# Reviewing an antibody Fv against an AsnC/Lrp ligand-binding domain

The starting design was an antibody Fv lying across the exposed strands and adjoining loops of an AsnC/Lrp ligand-binding domain-containing transcription regulator from Nitrososphaerota. Nothing was tested at the bench; all structures and effects on binding are model predictions.

Target: MPTAYVMIACDYGQEEQVLEELKAIDRVIEARGTEGHYDIVAEIESKTIDEINTTVSEKIRRIDGVRSTLILLAQC

Starting design: VH: EVQLQQSGTVLARPGASVKMSCEASGYTYTYLIIHWVKQRPGQGLEWIGAILVKFGATSYIQKFKGKAKLTAVTSTTSVYMELSSLTNEDSAVYYCTLWDEEDENWYWGQGTLVTVSA VL: EIVLTQSPVTLSVTPGDSVSLSCRASRDVNDFLHWFQQTSHESPRLLIKYANQRASGIPSRFSGSGSGTDFTLSINSVETEDFGMYFCQQTIETPYTFGGGTKLEIK

Predicted structure:
Amino acid sequence: MPTAYVMIACDYGQEEQVLEELKAIDRVIEARGTEGHYDIVAEIESKTIDEINTTVSEKIRRIDGVRSTLILLAQC
Amino acid sequence: EVQLQQSGTVLARPGASVKMSCEASGYTYTYLIIHWVKQRPGQGLEWIGAILVKFGATSYIQKFKGKAKLTAVTSTTSVYMELSSLTNEDSAVYYCTLWDEEDENWYWGQGTLVTVSA
Amino acid sequence: EIVLTQSPVTLSVTPGDSVSLSCRASRDVNDFLHWFQQTSHESPRLLIKYANQRASGIPSRFSGSGSGTDFTLSINSVETEDFGMYFCQQTIETPYTFGGGTKLEIK
């Protein structure tokens, strides 16, 4: 099954709330805090790359406090 | 102190492939992301893509899908970019760059010059 | 993908002049807009991060402003080492993109 890692930048002070909302999304199999340019890394696994992109655009980016996303696809 | 060291100049013929390297030193964060940028002589900057070293996961701009391939060795801070089916339009300087949280700055490698000529 | 349009393409000034460089995004990038300088044949360097924050070691004559779609890099009292290329970059979403650049040249 296709896997992606989504790097997420958050509004100041929103990291913990965004992390909790991420963990509630069905296709998100793991989410944790990070350091550097991004605040959170989320691992997404779905049957297709299109489903991964939809999860990011329609669920992750709609979370209050999510400012930017970088989607990185696992290589076969 | 973060440093990015890139491999040396490449002279190649049309149709060939080239593989270049970028090694990060002084960087200790778990989620190292290396970005690649193209600059043709006298022209602007083009983002090619990025790789998350820990997982080998990649992102590319559409123009470079199938042209560029990013890889990493999971036990190192070294990444590679391979360019295939070279044409004159691939002649450029290629930079790797990363964000360093401690310095709050983007660090750039010195660039790798690729020259494609018959 | 998000298009960044920089203007002017070329700006000719005398040292001591103050100037403003424009970057316009085709979609809202919030404050995920950064400015880079490239002088001579060296690697680019970060001037301004997140629209208005100077990067470490950048002189106070450089400042940035704007949010959303319209951004400005200001250079107060241009010095001779400031001549070169200036690029904006957005990092709100992939693919990341750069503007076409503004050349700051001596008049």

Numbering runs sequentially along each chain, and residues without a chain label belong to the target. The heavy-chain CDR1 and CDR2 covered Y5, M7, T34, V41 and the stretch from L70 to L73, while its CDR3 met the loop at G36 and H37. The light chain lay against S68 and T69 and formed salt bridges with R61 and R67.

## Step 1

Three heavy-chain mutations came first: H to R at position 35, A to Y at 50 and I to Q at 51. The original residues only grazed L70, L72 or Q75. Predicted affinity fell sharply, and the starting design remained the running best. The tyrosine reached L70, but the other two made little contact, and a hydrogen bond to Q75 and the R67 salt bridge disappeared. Added bulk may have displaced the Fv.

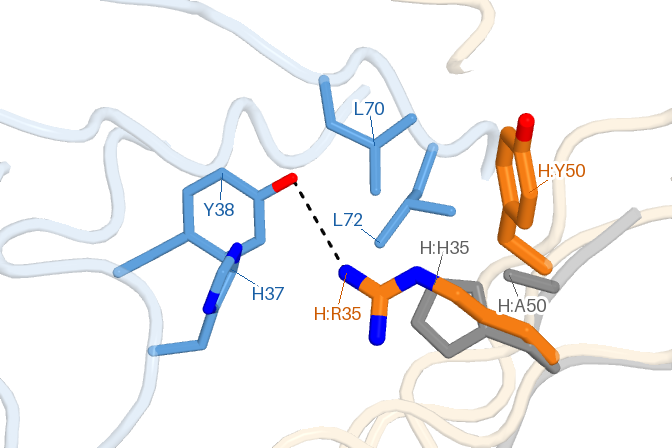
Heavy-chain H to R at position 35 and A to Y at 50, near H37, Y38, L70 and L72, with old side chains gray, new ones orange and target residues blue. Dashes in these pictures mark polar contacts in a single prediction; some don't hold up in repeat predictions, and the text doesn't count them.

## Step 2

The heavy chain took Y to D at position 31 and F to Y at 55, where the rings had rested on T34 and V41, and on Y5, respectively. The pair was predicted to improve binding, and the variant became the running best. The aspartate formed a salt bridge with R32 and a hydrogen bond to T34, while the tyrosine kept Y5 and hydrogen-bonded to R32. Engaging that arginine plausibly helped, although heavy-chain K54 now placed a like charge nearby.

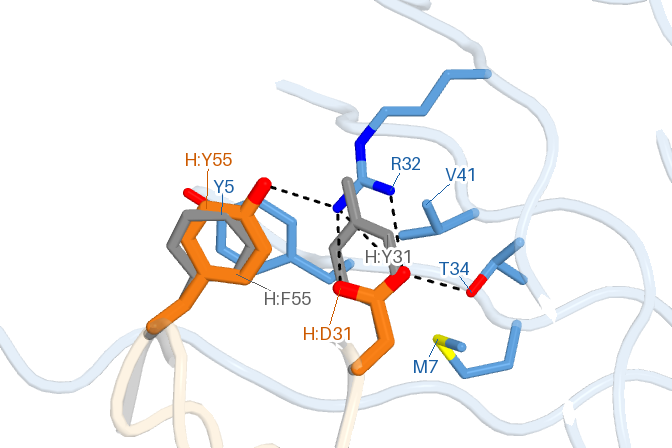
Heavy-chain Y to D at position 31 and F to Y at 55, with Y5, M7, R32, T34 and V41.

## Step 3

Heavy-chain L to A at position 52 accompanied S to R at 59. The leucine had covered Y5 and L72; the serine had touched L72 and hydrogen-bonded to the I71 backbone. This variant was predicted to associate less readily and was dropped. The alanine scarcely reached L72, the arginine lay on L70 without the serine's bond, and light-chain I92 lost S68 and T69. Thinner hydrophobic cover and weaker strand contacts could both have contributed.

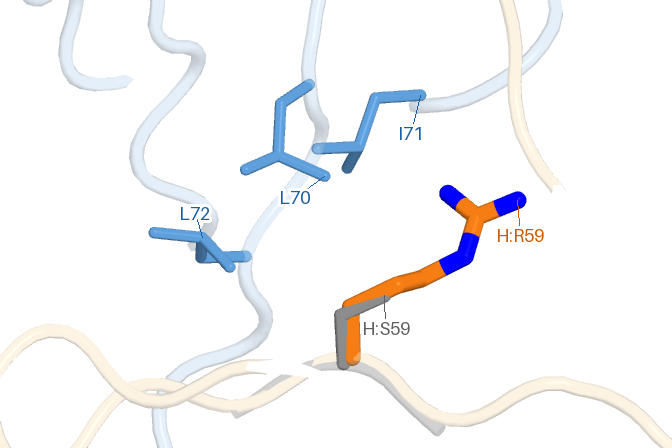
Heavy-chain S to R at position 59, beside L70, I71 and L72.

## Step 4

Heavy-chain G to L at position 56 was paired with light-chain I to N at 92. The glycine backbone had bonded to Q75, and the isoleucine had contacted S68 and paired backbones with T69. The variant was modelled to bind about as tightly as the running best, which stood. The leucine made only glancing contact, but backbone hydrogen bonds from the asparagine to R61 and S68 perhaps offset the losses.

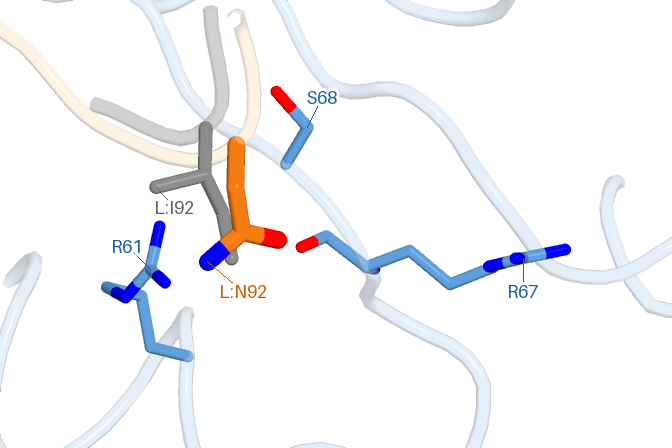
Light-chain I to N at position 92, with R61, R67 and S68.

## Step 5

The heavy chain received D to S at position 31 and K to G at 54. The aspartate had bonded to R32 and T34, and the lysine had sat near R32. Were these adopted, the target would be expected to be held far more weakly, so neither was kept. Neither replacement made steady contact. Removing the like charge evidently could not make up for vacating this patch, and the glycine may also have loosened CDR2.

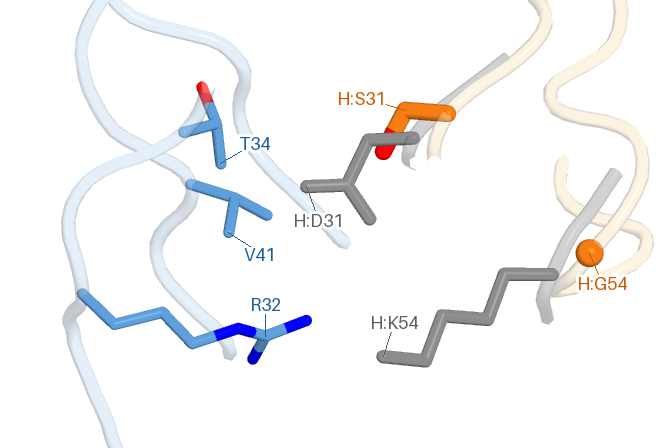
Heavy-chain D to S at position 31 and K to G at 54, near R32, T34 and V41.

## Step 6

Heavy-chain Y to R at position 29 replaced a residue brushing E35, while light-chain I to F at 92 altered the contact with S68 and T69. Computed affinity decreased, and the running best was unchanged. The arginine gained a salt bridge with E35, but the phenylalanine engaged R61 instead of S68 and T69. A peripheral charge pair may have been too little compensation for leaving the strand.

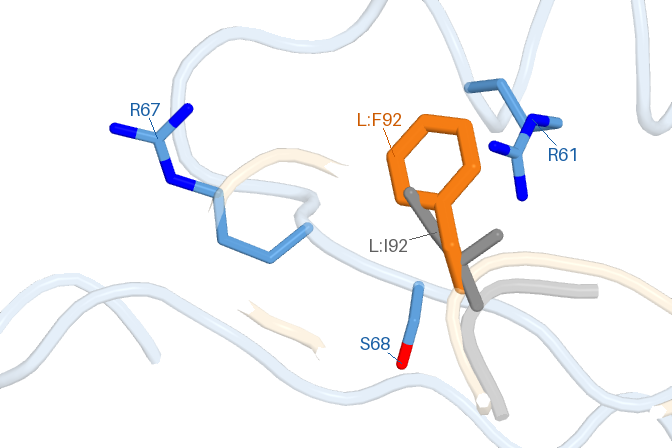
Light-chain I to F at position 92, alongside R61, R67 and S68.

## Step 7

Heavy-chain D to F at position 31 and E to N at 101 joined light-chain T to D at 94. The old residues had met R32 and T34, G36, and L70 and I71, respectively. Together the mutations were expected to strengthen binding, and all were carried forward. The phenylalanine spread over R32, T34 and V41, while the other two preserved their contacts. Aromatic cover may suit this patch better than a salt bridge, though no mutation was isolated.

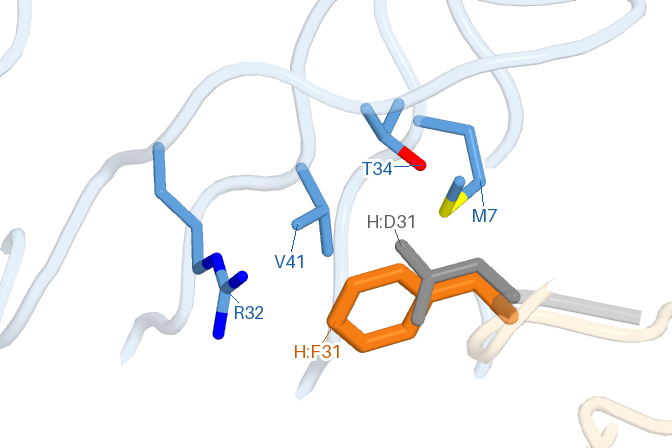
Heavy-chain D to F at position 31, with M7, R32, T34 and V41.

## Step 8

Heavy-chain F to Y at position 31 modified the ring covering R32, T34 and V41. Light-chain Y to F at 96 modified one touching L70 and hydrogen-bonded to Y38. The variant was predicted to associate more readily and became the running best. The restored tyrosine kept T34 and V41 and bonded to R32, plausibly combining packing with polar recognition. The phenylalanine retained L70, so the Y38 bond appeared dispensable.

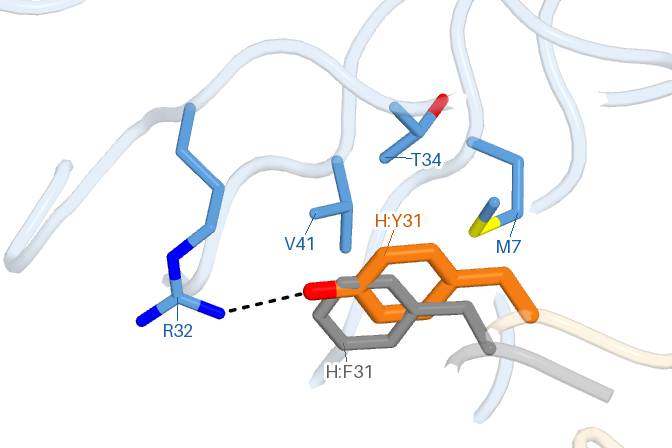
Heavy-chain F to Y at position 31, with M7, R32, T34 and V41.

## Step 9

The heavy-chain mutations were I to V at position 34, which had no steady target contact, and N to D at 101, which rested on G36. Modelled binding was about as tight as before, and the running best stayed. The valine remained out of contact and the aspartate kept G36, suggesting that charge mattered little there.

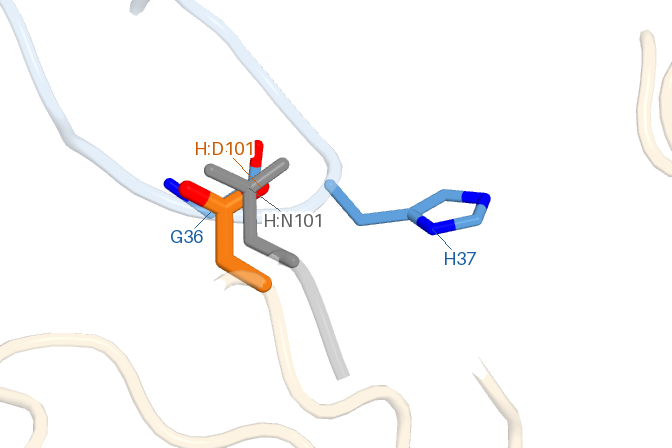
Heavy-chain N to D at position 101, beside G36 and H37.

## Step 10

Heavy-chain Y to S at position 29, by now without a stable contact, came with N to Y at 101, opposite G36. The target was predicted to be held equally tightly, and neither was retained. The serine skimmed E35, and the tyrosine's ring found no partner beyond G36, so its extra size apparently bought nothing.

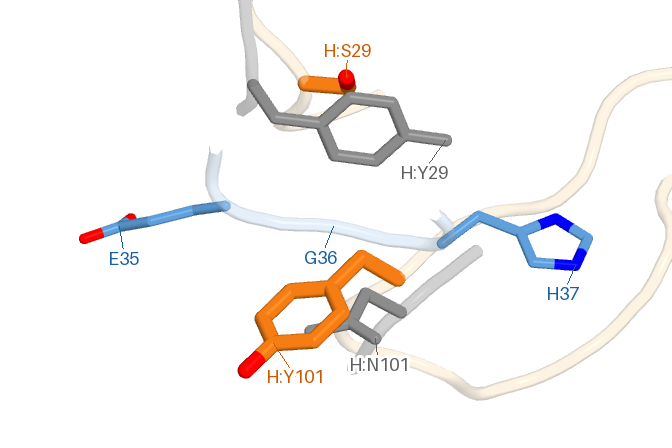
Heavy-chain N to Y at position 101 and Y to S at 29, near E35, G36 and H37.

## Step 11

The heavy chain took Y to F at position 55, G to S at 56 and N to E at 101. These sites had contacted Y5 and R32, Q75, and G36, respectively. Predicted affinity was maintained, leaving the running best in place. Contacts with Y5 and G36 survived, while these residues' hydrogen bonds to R32 and Q75 did not. Neither bond seemed essential, perhaps because heavy-chain Y31 also served R32.

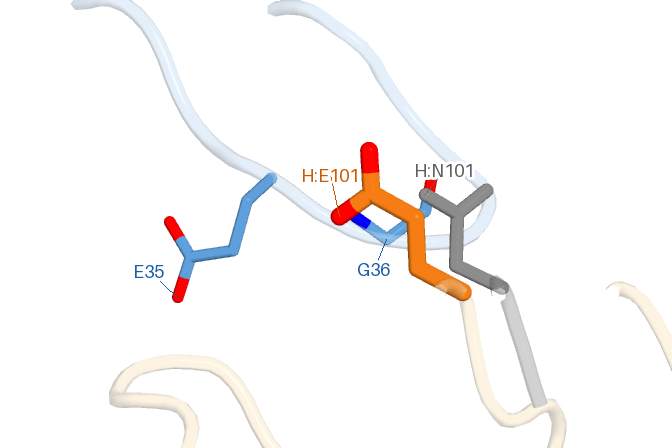
Heavy-chain N to E at position 101, with E35 and G36.

## Step 12

Heavy-chain A to L at position 50 and T to V at 58 accompanied light-chain I to P at 92. The alanine had grazed L72, the threonine had paired backbones with L73, and the isoleucine had met S68 and T69. The combination was predicted to impair binding severely and was discarded. The leucine reached L70 and L72 and the valine preserved the L73 bond, but heavy-chain I33 lost Y38 and L70, and heavy-chain L52 lost L72, suggesting crowding. The proline bonded to S68 rather than T69 and may have distorted its loop.

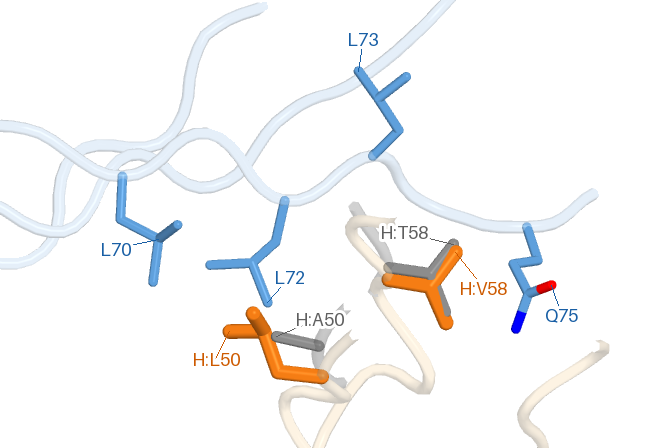
Heavy-chain T to V at position 58 and A to L at 50, with L70, L72, L73 and Q75.

## Step 13

Heavy-chain Y to F at position 55, facing Y5 and R32, was tried with light-chain F to Y at 32, facing R67 and S68. The variant was expected to associate as readily as the running best and did not replace it. The phenylalanine kept only Y5, while the tyrosine added A9. Both sites seemed to need the ring more than the hydroxyl.

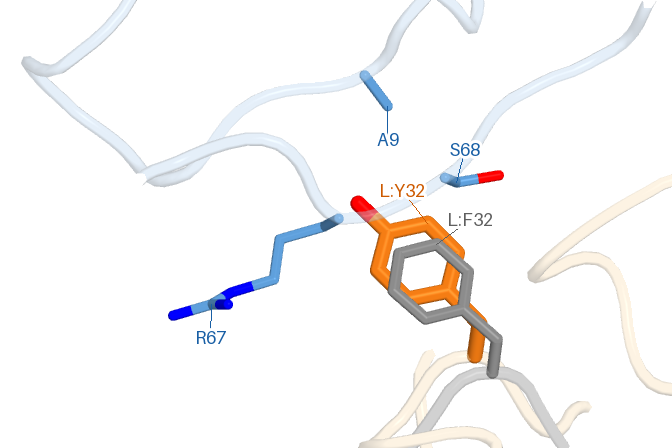
Light-chain F to Y at position 32, with A9, R67 and S68.

## Step 14

Heavy-chain I to L at position 33 and A to V at 50 came with light-chain D to S at 31. The isoleucine had covered M7, Y38 and L70, the alanine had grazed L72, and the aspartate had paired with R67. Computed binding was about equally tight, so the running best held. The leucine added L72 and the valine reached L70, while the serine lost contact. Either modest packing gains balanced the missing salt bridge, or it contributed little.

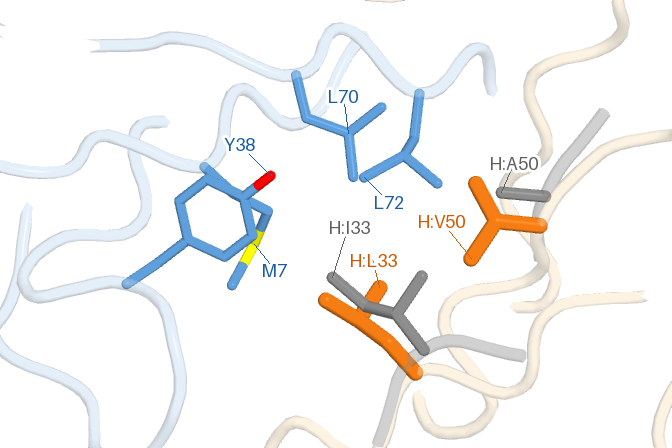
Heavy-chain I to L at position 33 and A to V at 50, with M7, Y38, L70 and L72.

## Step 15

The heavy chain received Y to G at position 29, which lacked steady contact, and A to I at 57, which sat against Y5 and L72. With both, the target was predicted to be held much more weakly, and they were set aside. The isoleucine added L73 and A74, but heavy-chain L52 lost Y5. The larger residue may have wedged CDR2 away, or the glycine, still out of contact, may have destabilized CDR1.

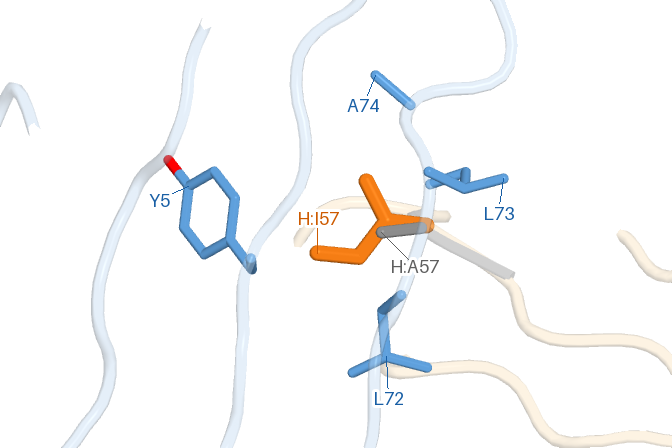
Heavy-chain A to I at position 57, with Y5, L72, L73 and A74.

## Step 16

The light chain took Y to A at position 50, which had brushed H37, and D to S at 94, which had contacted L70 and bonded to the I71 backbone. Predicted affinity was essentially unchanged, and neither was kept. The alanine lost contact, while the serine preserved L70 and the I71 bond and paired backbones with T69. Hydrogen bonding, rather than charge, seemed to be what position 94 supplied.

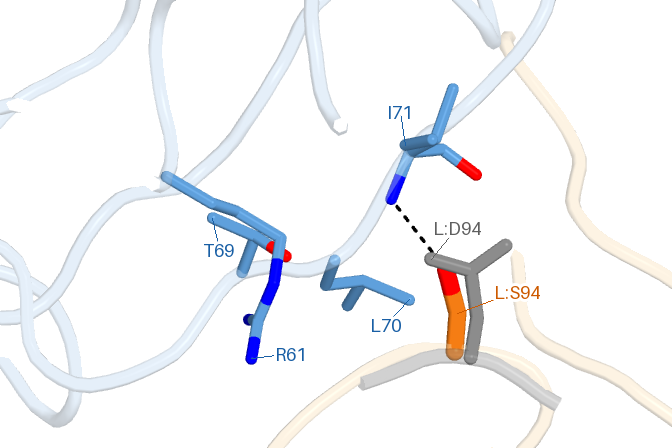
Light-chain D to S at position 94, with R61, T69, L70 and I71.

## The resulting design and what the target wants

The best design came from step 8, with a confidently modelled interface and far better predicted binding than the start. It carried heavy-chain F to Y at position 55 and E to N at 101, and light-chain T to D at 94 and Y to F at 96.

Final design: VH: EVQLQQSGTVLARPGASVKMSCEASGYTYTYLIIHWVKQRPGQGLEWIGAILVKYGATSYIQKFKGKAKLTAVTSTTSVYMELSSLTNEDSAVYYCTLWDNEDENWYWGQGTLVTVSA VL: EIVLTQSPVTLSVTPGDSVSLSCRASRDVNDFLHWFQQTSHESPRLLIKYANQRASGIPSRFSGSGSGTDFTLSINSVETEDFGMYFCQQTIEDPFTFGGGTKLEIK

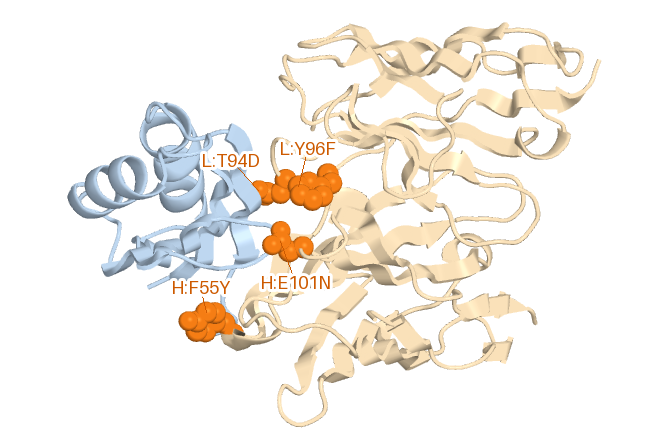
The whole final complex, with the target pale blue, the binder pale orange and side chains differing from the start as orange spheres.

The predictions favored close hydrophobic cover of Y5, M7, L70 and L72, using isoleucine or leucine at heavy-chain 33, leucine at 52 and a ring at 55. The R32, T34 and V41 patch suited an aromatic at heavy-chain 31, with tyrosine in the best design. Along the strand, they favored hydrogen bonds to the target backbone from heavy-chain 58 and 59 and a small polar residue at light-chain 94. An aromatic at light-chain 32 covered R67 and S68, and light-chain E93 paired with R61. Heavy-chain 101 was permissive.

The changes to avoid were leucine or tyrosine at heavy-chain 50, added bulk at 57 or 59, loss of contact at 31 or 52, and phenylalanine or proline at light-chain 92. Each appeared only alongside other mutations, so individual blame remains uncertain. Overall, the predictions favored preserving the close fit across the strands over adding contacts that displaced existing ones.